Side-chain swaps in a nanobody against a putative quinol monooxygenase

The target is a putative quinol monooxygenase from Pseudooceanicola.

Target sequence: MSGKAIVVKFSCTAEQIEEFVKTAIGHAAKVRTEEGCLRCDVLRPDDDPNSVYLYELFKSPEALKEHAAMPYMKDFGAAIQKMVESRHRVDVTLQN

Starting nanobody, numbered sequentially along the chain: QVQLQESGGGLVQAGGSLRLSCTVSGRTLGNDVLGWFRQAAGKGREFVAAMDWIDGLTYHTDSVKGRFTISKDSAKNTMYLQMNSLKPEDTAVYYCAHAEKWKYFDRDRDKANWGQGTQVTVSS

Predicted structure:
């Protein structure tokens, strides 16, 4: 059984990046309470200070679908709308 | 050559509902952002709601939260705005908008694409 993951890059302004990181950490804590969530990591690139990656790994495509339906997903969208300049998501399958 | 076709505007009594549609052609949407903006007579263009197309993550302005719902039909490349509990203050031309990045709606507006608009009029 291969895990199902998403990798999401957010780009923010310098003024908003630190508030965004705090918001993302709080969101990731909620995601990690989901039974189907294996990990949810907030990552900062070493050479791009105004970007954040989320790495979210789920047990199955069904677990990812359940994650997308959680009510706090709307809360996250609302919280970040004034902070984020761009967002890019890639759906991936864990190969090991 | 992104093309945007809006529909669904019209006249409605206060408290009523309308559903706006925006069909996008000329591009595979992926990680693009689609949104609704509105412009009342004599005012600037105001953000209403938007979504990241890939997964439907949504954004709303506070004044429409709880009343308007943005949604999509991926097979038809169509975004919807369900407008409930309409108020005279919602009267405006509503524009569908597309951008590859959120920031293009505020900056680099030449990189955003805009529909021609659809009139929503809410009578008391």
């Amino acid at each position: 059984m291969s895990g199902k993951a998403i990798v999401v890059k957010f780009s923010c302004t310098a003024e908003q990046i630190e508030e965004f990181v705090k918001t993302a950490i709080g969101h990731a804590a909620k995601v990690r309470t989901e039974e189907g969530c294996l990990r949810c990591d907030v990552l900062r690139p070493d050479d791009d200070p105004n970007s954040v990656y989320l790495y979210e790994l789920f047990k199955s495509p069904e677990a990812l679908k359940e994650h997308a339906a959680m009510p706090y997903m709307k809360d996250f969208g609302a919280a970040i709308q004034k902070m984020v300049e761009s967002r890019h998501r890639v759906d991936v399958t864990l190969q090991n | 050559q992104v093309q945007l076709q809006e529909s669904g505007g019209g006249l409605v009594q206060a408290g009523g509902s309308l559903r706006l549609s925006c069909t996008v052609s000329g591009r595979t949407l992926g990680n693009d952002v689609l949104g609704w903006f509105r412009q009342a007579a004599g005012k600037g263009r105001e953000f209403v709601a938007a979504m990241d197309w890939i997964d439907g993550l949504t954004y709303h302005t506070d004044s429409v939260k709880g009343r308007f719902t943005i949604s999509k039909d991926s097979a038809k490349n169509t975004m919807y705005l369900q407008m409930n509990s309409l108020k005279p203050e919602d009267t405006a031309v509503y524009y569908c908008a597309h951008a590859e990045k959120w920031k293009y709606f505020d900056r680099d507006r030449d990189k955003a694409n805009w529909g021609q608009g659809t009139q929503v009029t809410v009578s008391s």

All structures here, and all verdicts on binding, are computed rather than measured.

The first step is T58S, in the nanobody's CDR2, where the threonine only grazes the target's G77 and A78. Predicted binding is about the same, so the starting design remains the parent, the best design so far. Serine brushes those residues and K74, while the binder's Y59 trades contact with the target's I80 for A78.

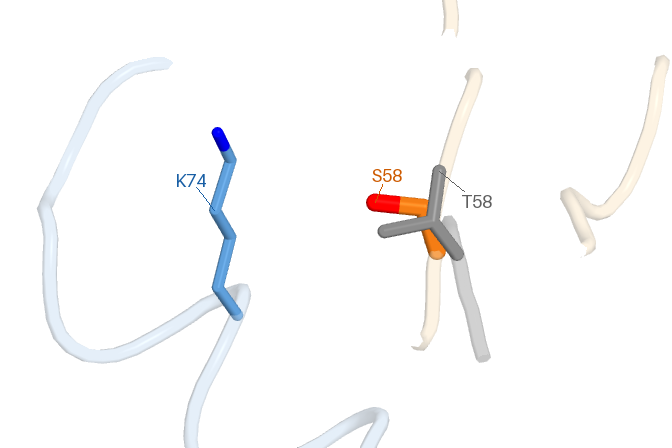
T58S beside the target's K74, with the old side chain gray, the new one orange and target residues blue, as in all close-ups. Dashes in these pictures mark polar contacts in a single prediction; the discussion ignores those that don't recur across predictions.

Next comes I54M, also in CDR2, where isoleucine rests against the target's R89. Predicted affinity falls sharply, and the swap is dropped. No reliable pose emerges; perhaps flexible methionine supports the arginine less well than a compact, branched side chain.

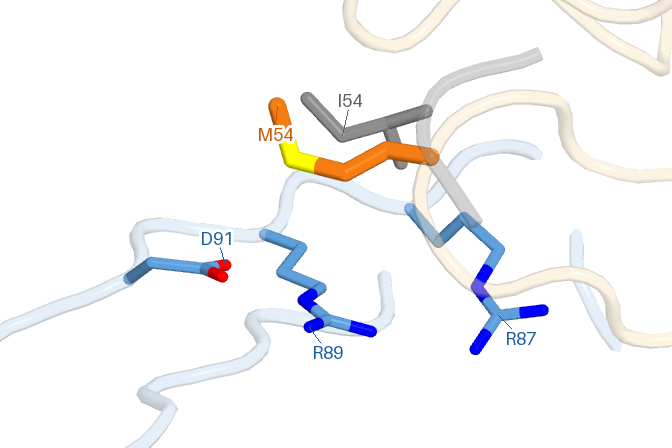
I54M with the target's R87, R89 and D91.

L57Y replaces a CDR2 leucine lying against the target's G77 and R87. The variant is expected to be a much weaker binder and is set aside. Its placement is uncertain, so contacts cannot say whether the ring or its hydroxyl is responsible.

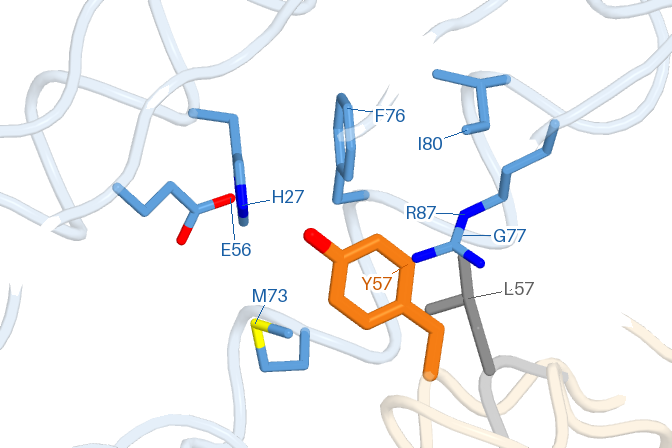
L57Y among target residues including M73, F76, G77, I80 and R87.

I54T again changes the isoleucine that meets the target's R89. Predicted binding is far weaker, and isoleucine stays. The complex cannot be modelled with confidence. Threonine keeps the branching but is smaller and more polar, so it may offer too little nonpolar surface.

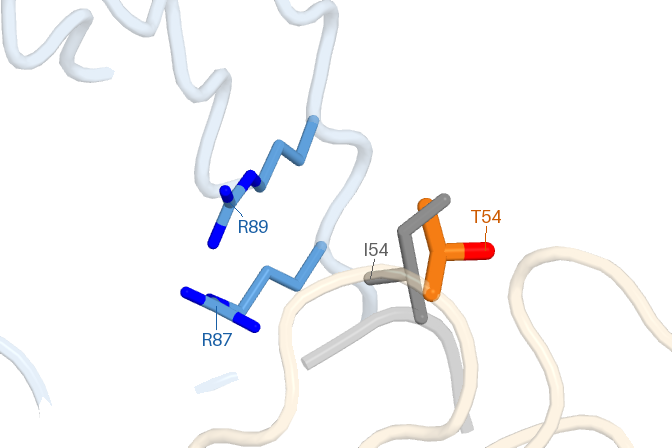
I54T with the target's R87 and R89.

D52I replaces the CDR2 aspartate that forms a salt bridge with the target's R87. This is predicted to weaken binding greatly and is not kept. There is no dependable pose, but isoleucine plausibly gives up the charge pairing without supplying another favorable interaction with arginine.

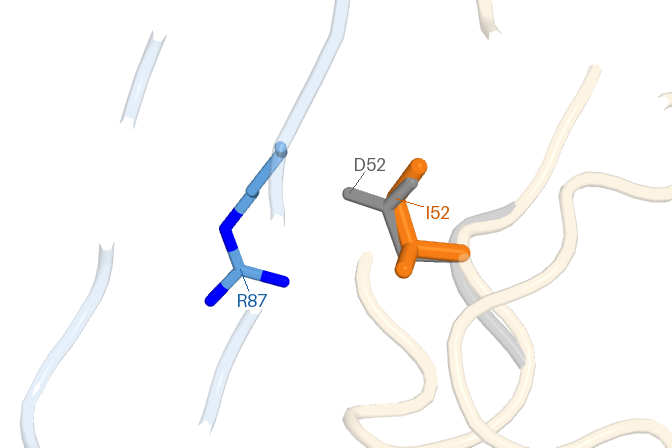
D52I, laid onto the parent's pose, beside the target's R87.

I54N puts an amide in place of the isoleucine against the target's R89. By the model, the variant is much less likely to bind, and the parent stands. The pose is again unresolved. As with threonine, a polar group may be a poor partner for the arginine's carbon stem.

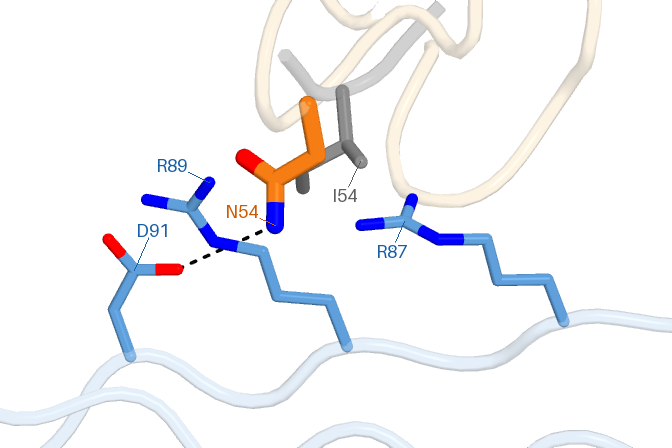
I54N with the target's R87, R89 and D91.

Y59F removes the hydroxyl from a CDR2 tyrosine that lies on the target's G77, I80 and Q81. Predicted affinity drops steeply, so tyrosine is retained. No trustworthy pose results, and the tyrosine's ring packing does not explain why its hydroxyl should matter.

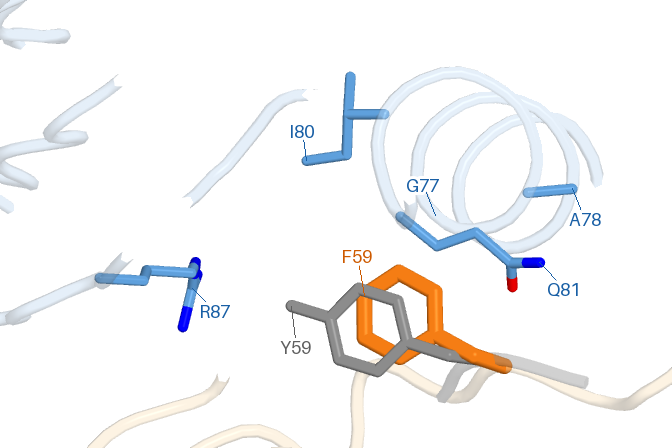
Y59F with the target's G77, A78, I80, Q81 and R87.

L57F returns to the leucine touching the target's G77 and R87. Predicted binding is far stronger, and this variant becomes the parent. Phenylalanine keeps both contacts and reaches M73, F76 and I80 on the target's helix. The binder's W102 gains a hydrogen bond to the target's Q81 backbone, while its I54 and Y59 ease away from R89 and I80, respectively. The ring probably fills a hydrophobic patch that leucine only partly covered. Tyrosine differs by just a hydroxyl, which this patch apparently cannot accommodate.

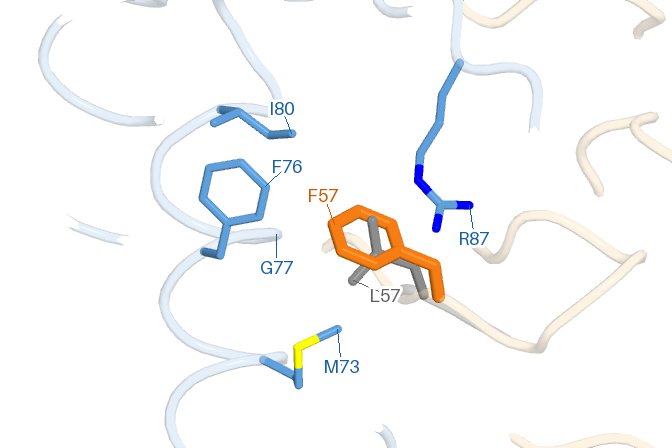
L57F with the target's M73, F76, G77, I80 and R87.

K103P alters a CDR3 lysine that packs against the target's E85 and shares a backbone-to-backbone hydrogen bond with it. The swap is predicted to weaken binding severely and is discarded. Proline still touches E85, but the hydrogen bond disappears, as does the one from the binder's N31 to the target's R89 backbone. Proline has no backbone NH and restricts the chain, which likely spoils the pairing with the target's strand.

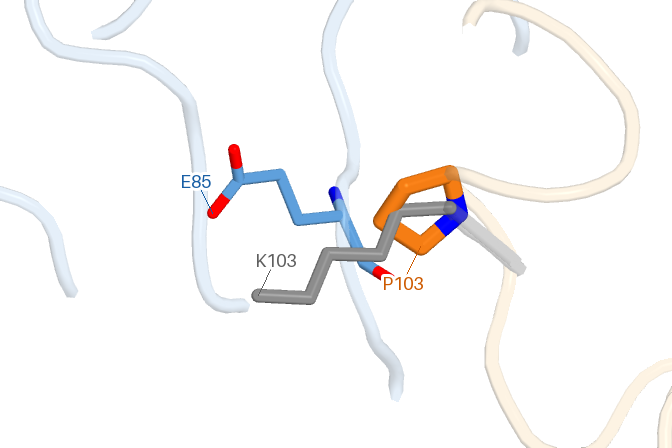
K103P beside the target's E85.

In CDR1, N31R replaces an asparagine that packs on the target's H88 and hydrogen-bonds to both H88 and the R89 backbone. A much weaker binder is expected, so asparagine stays. The model finds no convincing pose. Arginine may be too long for those bonds, and it brings positive charge toward the target's R87 and R89.

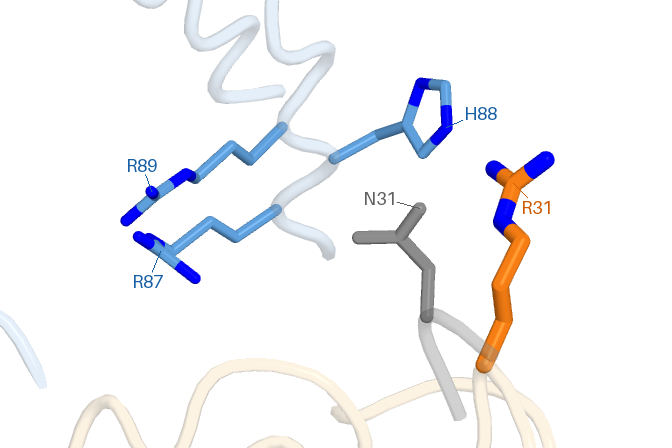
N31R with the target's R87, H88 and R89.

D52L revisits the aspartate, which in this parent packs against the target's R87 as well as pairing with its charge. Predicted affinity falls a long way, and the swap is left behind. The pose is unreliable; like isoleucine, leucine presumably offers little to the arginine's charged tip.

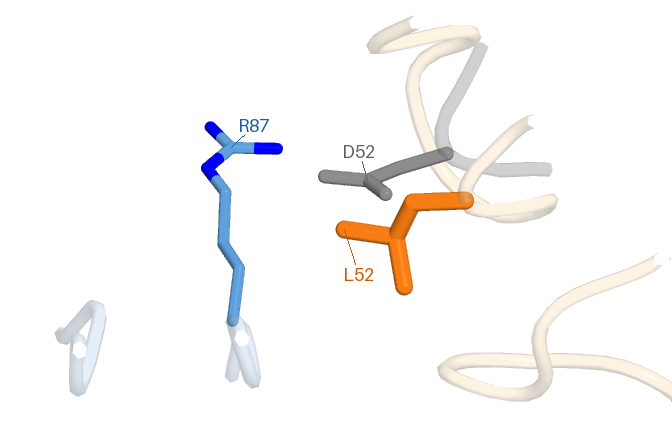
D52L beside the target's R87.

D52Y exchanges that aspartate, with its salt bridge to the target's R87, for an aromatic residue. Predicted binding is stronger, and the parent now carries D52Y/L57F. Tyrosine packs against R87 without a salt bridge. Elsewhere the binder's Y59 regains contact with the target's G77, and its framework H60 regains a backbone hydrogen bond to Q81, though its F47 leaves Q81. Negative charge is therefore dispensable here. An aromatic face can interact favorably with arginine's flat, positive end, which may be what isoleucine and leucine lack.

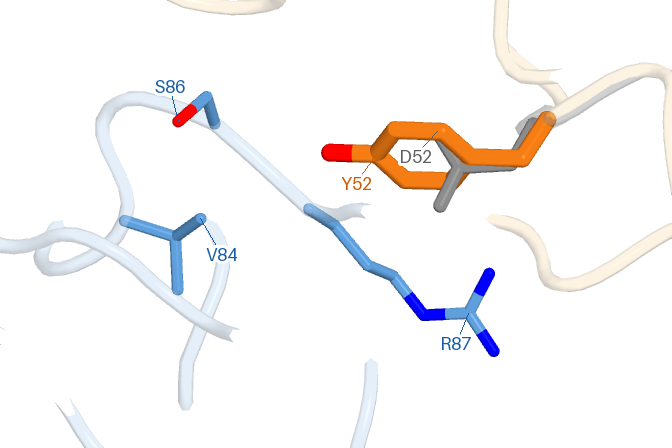
D52Y with the target's V84, S86 and R87.

I54L rearranges the isoleucine, which by now only skims the target's R89. Predicted affinity is essentially unchanged, and the parent is kept. Leucine sits more fully against R89 to no evident benefit. A branched hydrocarbon of this size seems sufficient, although methionine, threonine and asparagine were tested in a different parent.

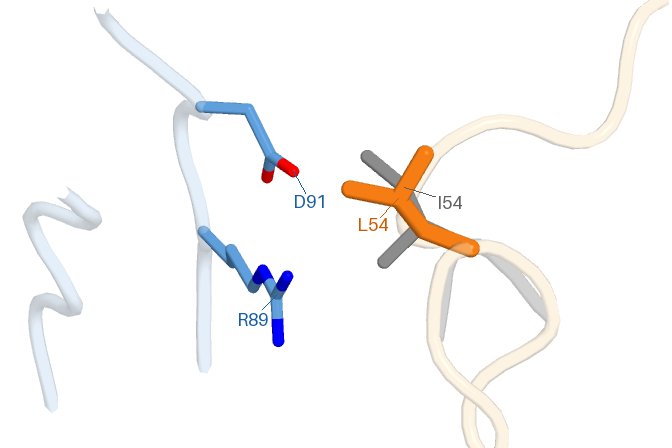
I54L with the target's R89 and D91.

K103Y replaces the lysine whose backbone pairs with the target's E85 and which also packs against it. Predicted binding holds level, and the swap is not adopted. Tyrosine preserves both interactions, suggesting that the backbone matters more here than the lysine's charge.

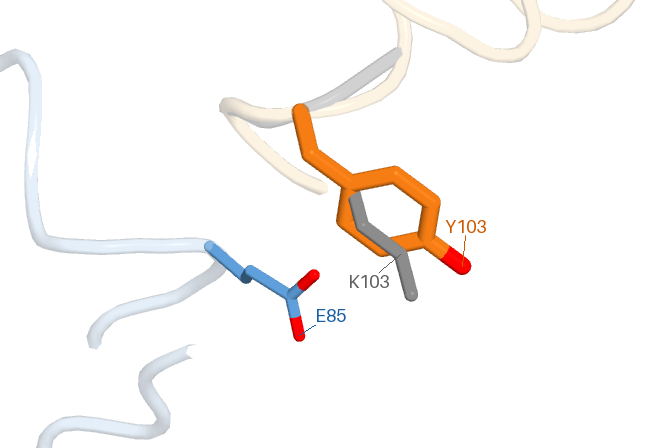
K103Y beside the target's E85.

K103W puts a larger ring system at the same contact with the target's E85. The model makes this variant far less likely to bind, so lysine remains. Tryptophan keeps the packing and backbone bond and reaches the target's T13, but the binder's R107 loses its salt bridge to E85. The extra bulk may disrupt that neighboring pair, at a cost the new contact does not repay.

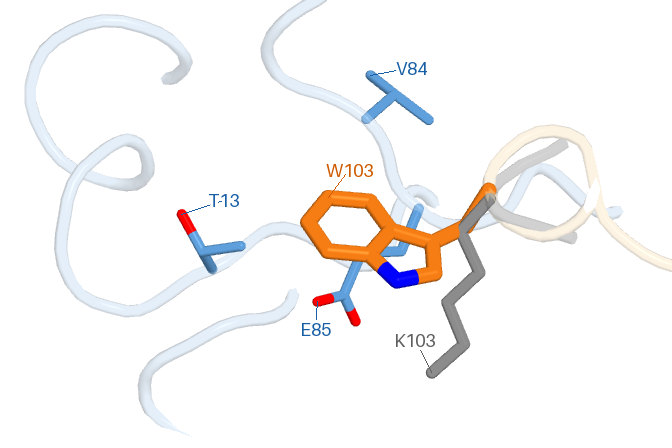
K103W with the target's T13, V84 and E85.

F57D replaces the phenylalanine lying against the target's M73, F76, G77, I80 and R87. Predicted binding is much weaker, and the ring is retained. No credible pose is found. Even with R87 nearby, a small charged group probably suits this largely nonpolar patch badly, consistent with the tyrosine result.

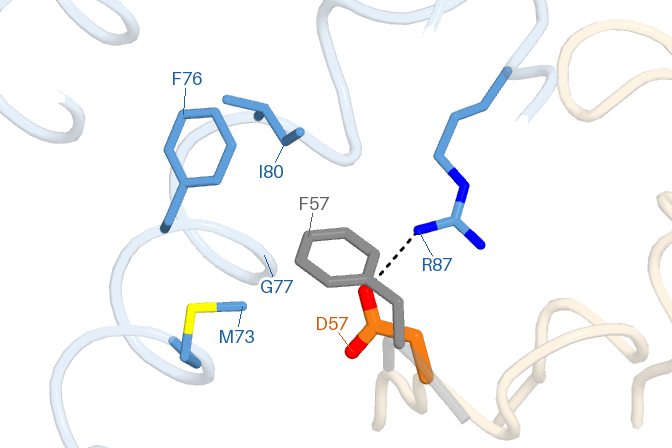
F57D with the target's M73, F76, G77, I80 and R87.

T58S is now tried in the D52Y/L57F parent, where threonine lightly touches the target's K74 and G77. It is predicted to strengthen binding and is carried forward. Serine makes the same faint contacts, while the binder's W102 gains packing against the target's V84. The local contacts do not explain the gain, which may be indirect. Since this swap was neutral in the starting design, its effect appears to depend on its neighbors.

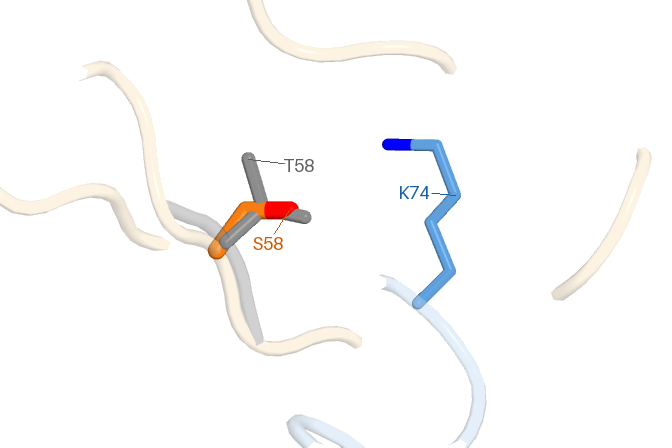
T58S in the D52Y/L57F parent, beside the target's K74.

Y52Q replaces the tyrosine packed against the target's R87. Predicted affinity falls, and tyrosine stays. Glutamine still packs there and hydrogen-bonds to the arginine's side chain and backbone, but the binder's H60 loses its bond to the target's Q81, and its W102 leaves V84. The ring may hold the wider interface in place better than these local hydrogen bonds do.

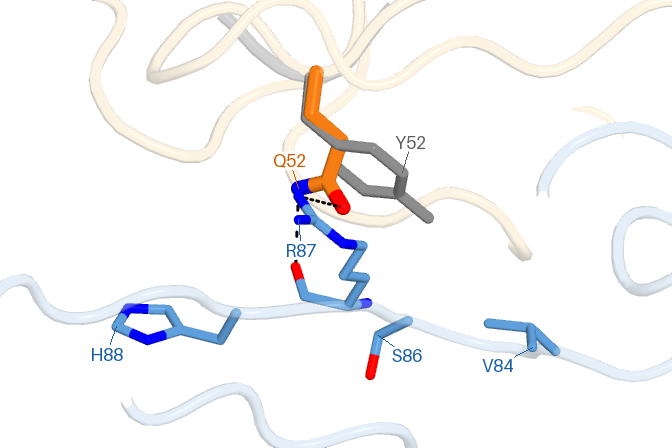
Y52Q with the target's V84, S86, R87 and H88.

Y59K changes the tyrosine resting on the target's G77 and Q81. The variant is expected to be a far weaker binder and is not kept. The nanobody shifts, with lysine touching Q81 and hydrogen-bonding to the target's V84 backbone. The binder's Y52 gains a bond to the target's R87 backbone, and its D62 a salt bridge to K82. However, its F57 pulls off the target's M73 and F76, and its H60 loses the Q81 bond. Together with Y59F, this suggests that the whole tyrosine, ring and hydroxyl, helps seat the loop.

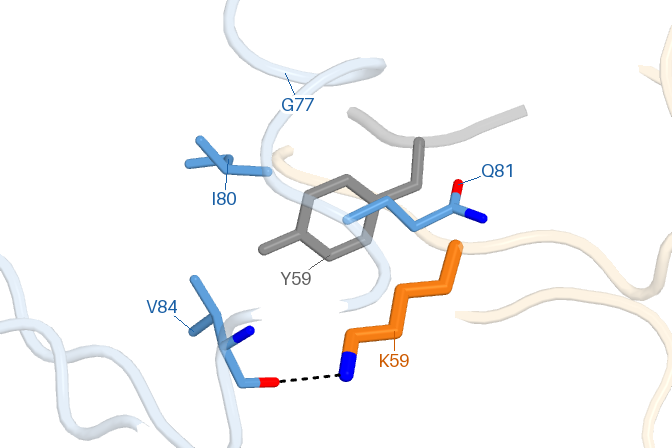
Y59K with the target's G77, I80, Q81 and V84.

The best design overall is D52Y/L57F/T58S, with a confidently modelled interface and far stronger predicted binding than the start.

Final sequence: QVQLQESGGGLVQAGGSLRLSCTVSGRTLGNDVLGWFRQAAGKGREFVAAMYWIDGFSYHTDSVKGRFTISKDSAKNTMYLQMNSLKPEDTAVYYCAHAEKWKYFDRDRDKANWGQGTQVTVSS

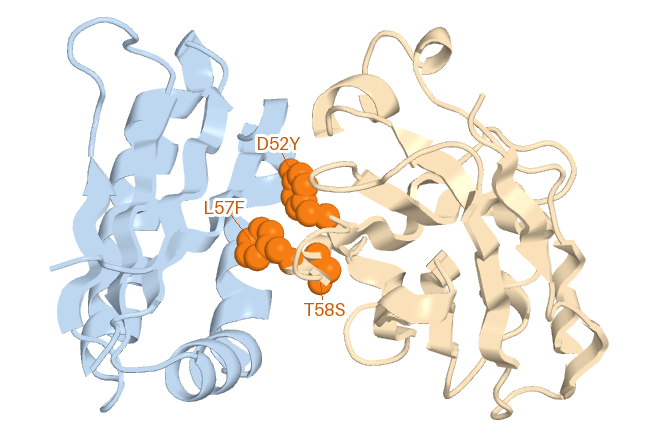
The final complex, with the target pale blue, the binder pale orange and the side chains that differ from the start as orange spheres.

The predictions favor a binder that covers both the target's helix around M73 to Q81 and its strand from E85 to R89. Against the helix, they favor phenylalanine at binder position 57 to fill the nonpolar patch, tyrosine at 59 and, once the rings at 52 and 57 are present, serine at 58. Against the target's R87 and R89, they favor tyrosine at 52 and isoleucine or leucine at 54. The binder's D55 forms salt bridges with both arginines, though it was never varied. Along the strand, the binder's N31 bonds to the target's H88 and R89, while the backbones of its W102 and K103 and the side chain of its R107 hold E85. Position 103 accepts lysine or tyrosine.

The predictions disfavor polar or charged groups at binder position 57, aliphatic side chains at 52, methionine or small polar residues at 54, phenylalanine or lysine at 59, arginine at 31, and proline or tryptophan at 103. They also warn against gaining a local contact at the expense of the helix packing or the bonds to the target's Q81 and E85.